Side-chain replacements in a nanobody against a DUF3515 domain-containing protein

The target is a DUF3515 domain-containing protein from an unclassified Streptomyces.

Target sequence: MSALLALAACSPGDSQARVDPPSTPPADIAGFCAALHKELPETVAGLARTPTEPESGLTAAWGGSAIVLRCGIPKPPKMADPKQEGVHVNDVAWLLEKLPGGEFRFTTGMRKAYTEVRVDREHATDAGMLVGLSDVIAKTVPEGISSY

Starting nanobody, numbered sequentially along the chain: QVQLQESGGGLVQPGGSLRLSCAASGFTVGDYLMSWVRQAPGEGREWVSYIKPGSDKTYYADSVKGRFTIARDNVKNTLYLLMDSLKSDDTAVYYCARGNSVPLSPYEFRFKFVWGQGTQVTVSS

Co-folded model of the target and the binder:
Amino acid sequence: MSALLALAACSPGDSQARVDPPSTPPADIAGFCAALHKELPETVAGLARTPTEPESGLTAAWGGSAIVLRCGIPKPPKMADPKQEGVHVNDVAWLLEKLPGGEFRFTTGMRKAYTEVRVDREHATDAGMLVGLSDVIAKTVPEGISSY
Amino acid sequence: QVQLQESGGGLVQPGGSLRLSCAASGFTVGDYLMSWVRQAPGEGREWVSYIKPGSDKTYYADSVKGRFTIARDNVKNTLYLLMDSLKSDDTAVYYCARGNSVPLSPYEFRFKFVWGQGTQVTVSS
């Protein structure tokens, strides 16, 4: 057994990200999320892919917990709020929510699956983060209204 | 300055039809994503249909597909929702909503949904 694997495990927070996967979505949404997951980039905003705990095909992370993705969530409550703002990046509309501590949550709209991306304060103003993710979502999750 | 005014709601029997209108002012409906969103009593808002800017591609919730038709009239600057084969589950306040415009930037722009006041549709047997 190689001791290098144990020694190469940095702090648990750097080697994996704790991400609660959504409840199992309907079958059509699960299919879109699986296609998205297969196409996710190895890096986002210069941060390397980090495994999620628990392991799930509905979740992804980069830079530890700096950027966290969840696919197949129910419609966010704030999407019905008339005061909420959005951002449109490369054919993908995102609901914009400011979180405590300077974090942001972006949730896709006008797509057949809701994809949520939470971004920590350090990376919250990096537009390049959403460019790459938007391109993957546009290829894998059809435009339309989610069944969920 | 930017305003959306819905009309055309009412009481209708199951199987009936209605046409909702959304008169827009302060912008051109063809330049924006336009949508219909409904809210039944005690529930959150549910997206019903939208039409993309610049094209006439249309999208529908599964619950209304084949029964509802979204359309716009750029001359009258008005968005429509044609509702056929109405069911009791269609009872709701229907809102017209303006989303994002055709992007001028290849990467991002900020937008805020603009909502009308809503029009009540009641489907009662």

All structures and binding outcomes here are computed predictions, not measurements.

The variant with Y to L at position 50 and Y to T at position 59, both in CDR2, is predicted to bind far more weakly than the starting design, which remains the parent sequence. The tyrosines cover target M110 and E143 to I145, with hydrogen bonds to E143 and the target backbone. The variant has no reliable pose, plausibly because the shorter side chains cannot supply these contacts.

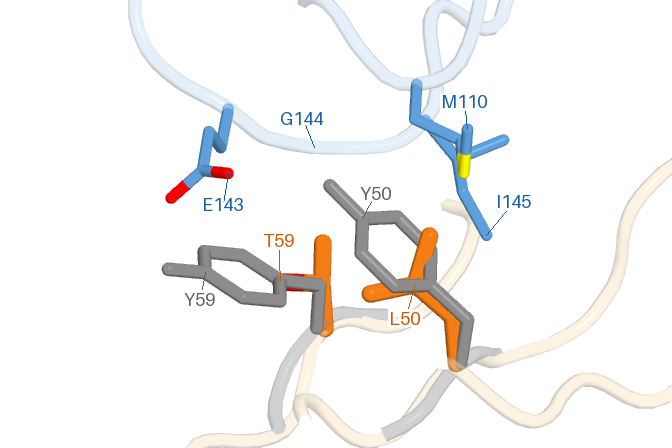
Y to L at 50 and Y to T at 59, old side chains gray and new orange, with target M110 and E143 to I145 in blue. Only one of the repeated predictions is pictured each time, with dashes for its possible hydrogen bonds; only those that persist from model to model count as bonds in the text.

Replacing F with Y at CDR3 positions 111 and 113 is predicted to be affinity-neutral. Binder Y111 keeps the backbone hydrogen bond to target G86 and the packing against V87 and H88, while Y113 only grazes target M110. The added hydroxyls appear tolerated but are not retained.

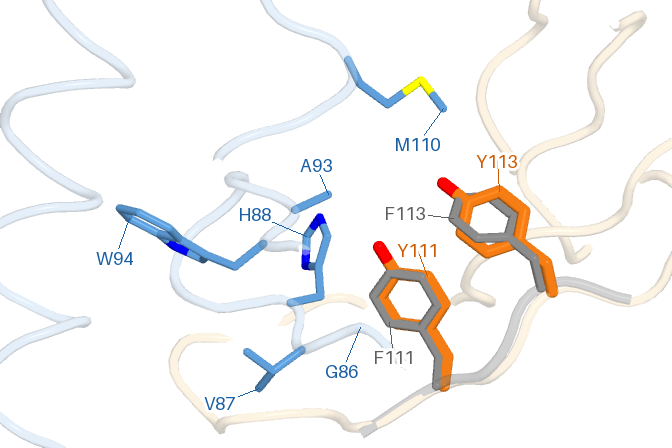
F to Y at 111 and 113, with target G86, V87, H88 and M110.

With Y to M at position 50, F to H at 109 and R to T at 110, predicted affinity falls. Methionine still touches target M110 and I145 but lacks the hydroxyl that bonds to the target backbone. In CDR3, histidine loses the packing on target H88, and threonine the salt bridge to target E85. Any of these losses could contribute.

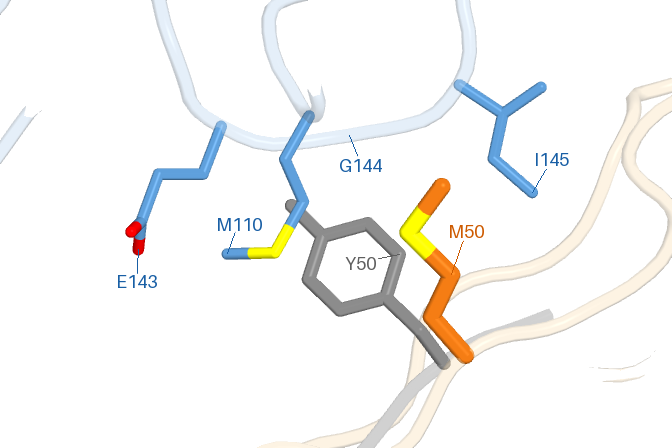
Y to M at 50, with target M110, G144 and I145.

After Y to G at position 107 and E to I at 108, modelled affinity is higher, and this variant becomes the parent sequence. Glycine keeps the backbone bond to target N90, and isoleucine meets target V89 and A127 as glutamate does. A hydrocarbon side chain probably suits that nonpolar patch better than a charge, although the two replacements are not separated.

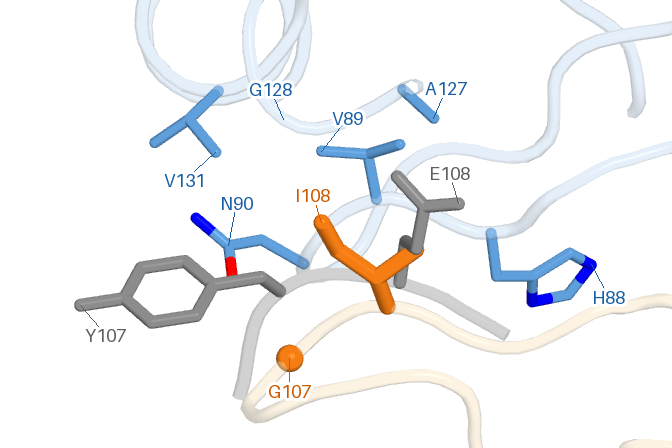
Y to G at 107 and E to I at 108, with target V89, N90 and A127.

The binder bearing I to W at position 108 and F to Q at 111 is expected to underperform the parent sequence. Tryptophan extends the contact to target V87, D126 and G128, while glutamine keeps its backbone bond but gives up packing on target H88 and M110. Losing the ring at 111 may outweigh the wider contact, or tryptophan may itself fit poorly.

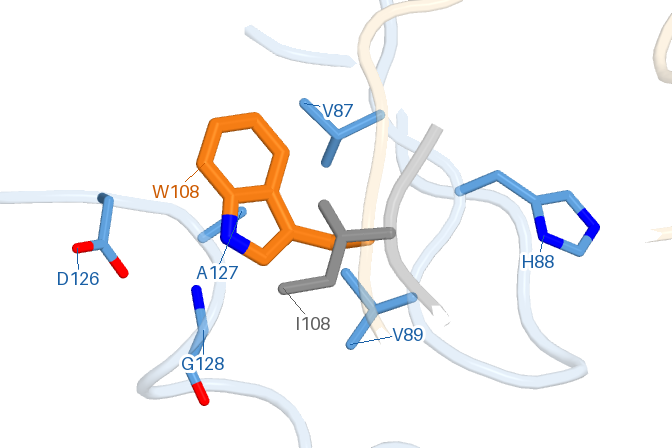
I to W at 108, with target V87, V89 and D126 to G128.

The variant with Y to F at position 50, Y to H at 59 and F to G at 111 is a weaker predicted binder. Both CDR2 rings stay packed but lose their hydrogen bonds, to target G144 and E143 respectively. Glycine leaves no side chain to rest on target H88, so both polar and packing losses may matter.

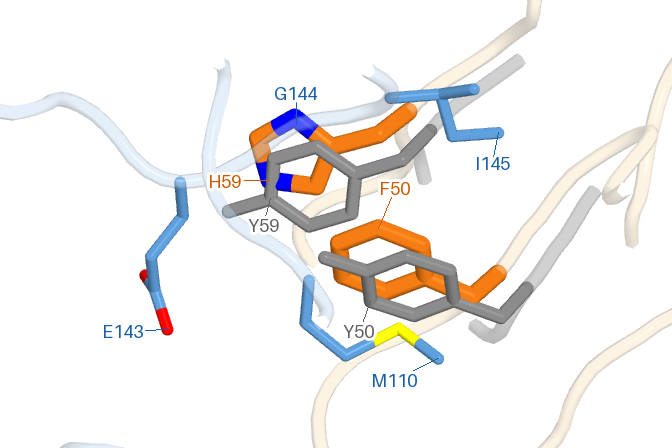
Y to F at 50 and Y to H at 59, with target M110, E143 and G144.

Combining L to I at CDR1 position 33 with G to V at 107 is predicted to be affinity-reducing. Isoleucine still contacts target M110, and valine preserves the backbone bond to target N90. The contacts do not explain the decline.

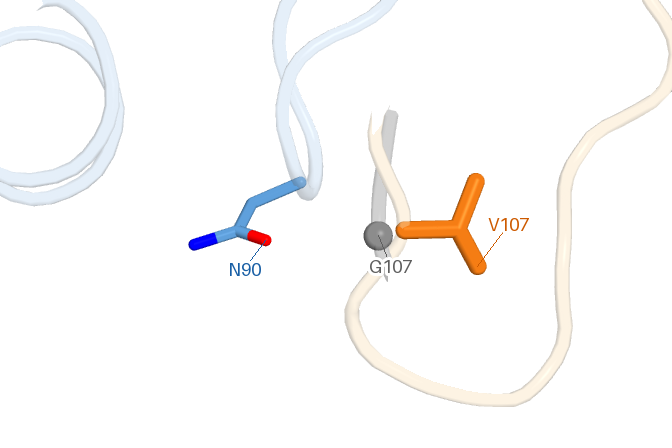
G to V at 107, with target N90.

For Y to E at position 50, G to A at 107 and F to N at 111, computed affinity falls sharply. No dependable complex emerges. Two packed aromatic rings are removed, and the glutamate would lie near target E143, where repulsion is plausible.

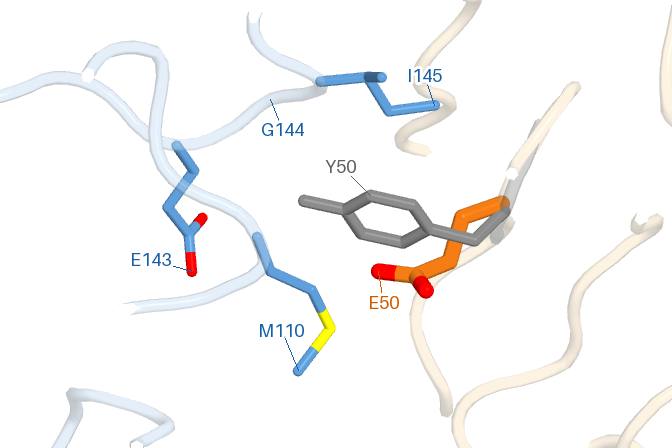
Y to E at 50, overlaid on the parent pose, with target M110 and E143 to I145.

After K to I at position 52, Y to K at 59 and R to N at 110, predicted affinity is much lower. In the parent sequence, K52 and Y59 of CDR2 both engage target E143, and R110 pairs with target E85. The variant cannot be placed reliably, perhaps because its contacts with both acidic residues are disturbed at once.

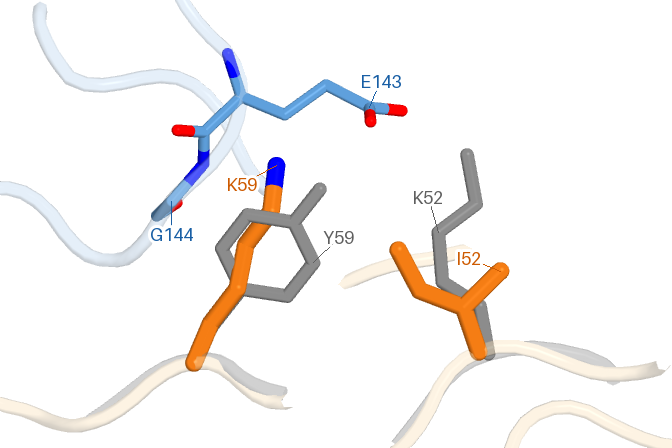
K to I at 52 and Y to K at 59, overlaid on the parent pose, with target E143 and G144.

The binder bearing R to H at position 110, K to T at 112 and F to Y at 113 is predicted to outperform the parent sequence and takes its place. Histidine exchanges the salt bridge to target E85 for a hydrogen bond. Positions 112 and 113, previously with little contact, now rest against target E85 and Q84, and framework W115 gains a hydrogen bond to the backbone of target P82. A closer fit along this target loop may explain the joint gain.

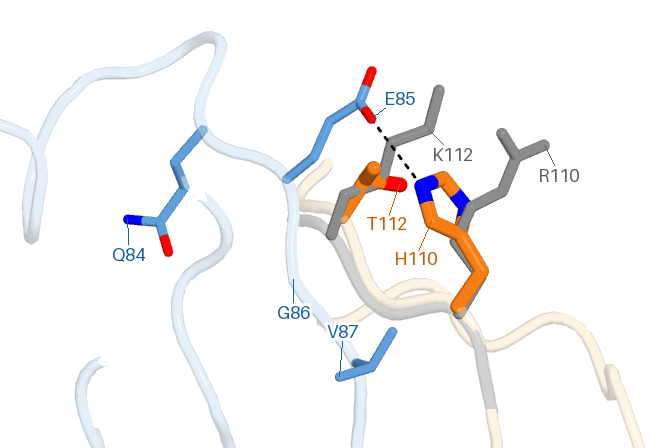
R to H at 110 and K to T at 112, with target Q84 to V87.

The variant with L to D at CDR3 position 104 and F to I at 109 is a far weaker binder in the prediction. Aspartate loses only a glancing contact with target V87, and isoleucine keeps the backbone bond to target H88. These small changes leave the size of the drop unexplained.

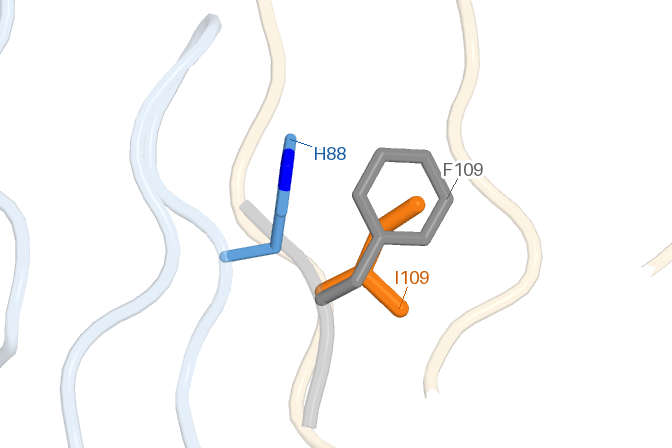
F to I at 109, with target H88.

Together, K to L at position 52, I to Y at 108 and Y to V at 113 are modelled as strongly affinity-reducing. The bound pose is uncertain. Leucine cannot form the salt bridge to target E143, tyrosine may crowd target V89 and A127, and valine may fall short of target Q84.

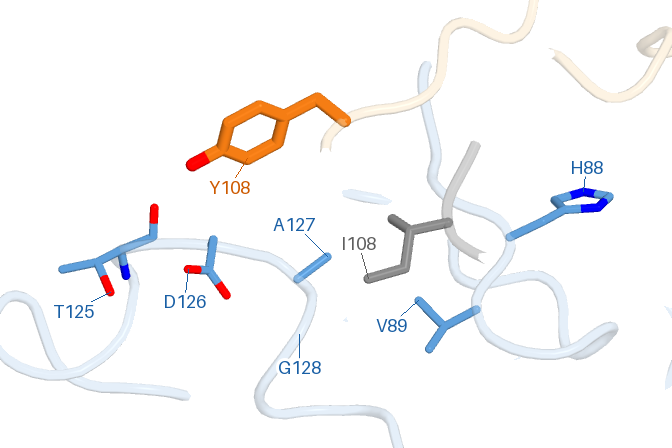
I to Y at 108, overlaid on the parent pose, with target V89 and T125 to G128.

With G to A at position 107, F to P at 109 and H to A at 110, expected affinity falls steeply. The backbone bonds to target N90 and H88 disappear, as do the hydrogen bond to target E85 and the packing of binder I108. Proline has no backbone amide hydrogen and restricts the chain, so it plausibly disrupts the pairing of CDR3 with the target strand.

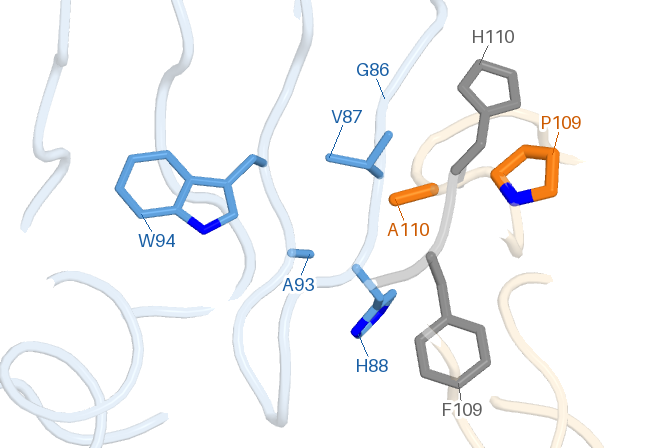
F to P at 109 and H to A at 110, the parent overlaid on the variant pose, with target G86 to H88.

After F to S at position 109, H to R at 110 and F to Y at 111, predicted affinity is about the same, and the parent sequence stays. The backbone bonds to target H88 and G86 persist, and arginine restores the salt bridge to target E85. Position 109 therefore seems not to require a ring here.

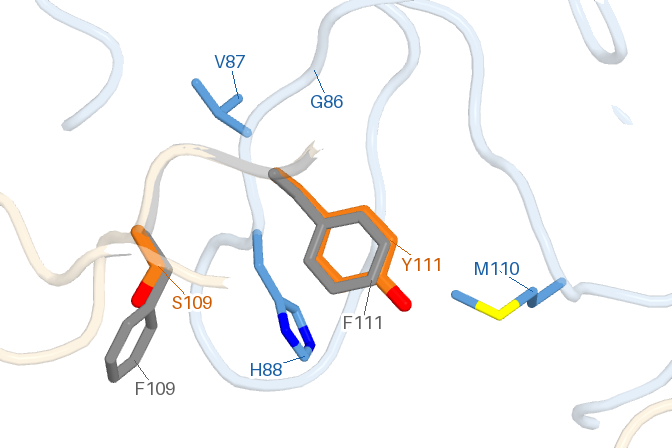
F to S at 109 and F to Y at 111, with target G86 to H88 and M110.

The binder bearing Y to H at position 59 and H to Y at 110 is predicted to perform like the parent sequence and is not carried forward. Histidine keeps the packing on target E143 and G144 without the hydrogen bond, while tyrosine both bonds to and lies against target E85. The lost bond is either dispensable or offset by that added contact.

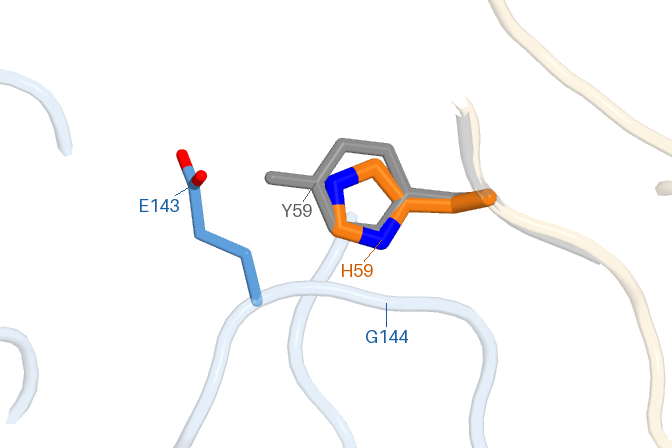
Y to H at 59, with target E143 and G144.

The best design carries Y to G at 107, E to I at 108, R to H at 110, K to T at 112 and F to Y at 113. It has a confidently modelled interface and is predicted to bind far better than the starting nanobody.

Final sequence: QVQLQESGGGLVQPGGSLRLSCAASGFTVGDYLMSWVRQAPGEGREWVSYIKPGSDKTYYADSVKGRFTIARDNVKNTLYLLMDSLKSDDTAVYYCARGNSVPLSPGIFHFTYVWGQGTQVTVSS

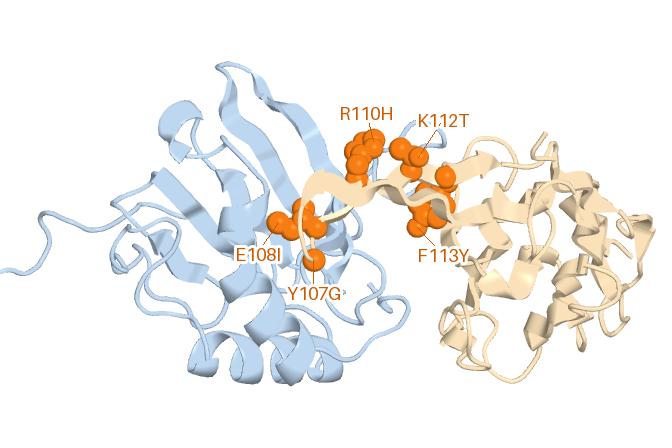
The final complex, target pale blue and binder pale orange, with side chains that differ from the start as orange spheres.

The predictions favor a CDR3 whose backbone at 107, 109 and 111 pairs with target N90, H88 and G86. Along it they prefer glycine at 107, a medium-sized nonpolar residue at 108 against target V89 and A127, and F or Y at 111. Position 110 accepts H, R or Y, each able to bond to target E85, and binder T112 and Y113 fit against target E85 and Q84. In CDR2 they favor Y50 over target M110, G144 and I145, a positive charge at 52 facing target E143, and a ring at 59.

The predictions disfavor replacing binder Y50 or K52, large aromatics at 108, proline at 109, loss of the ring at 111, and aspartate at 104 combined with isoleucine at 109. Because every variant contains several replacements, these preferences for single positions remain inferences.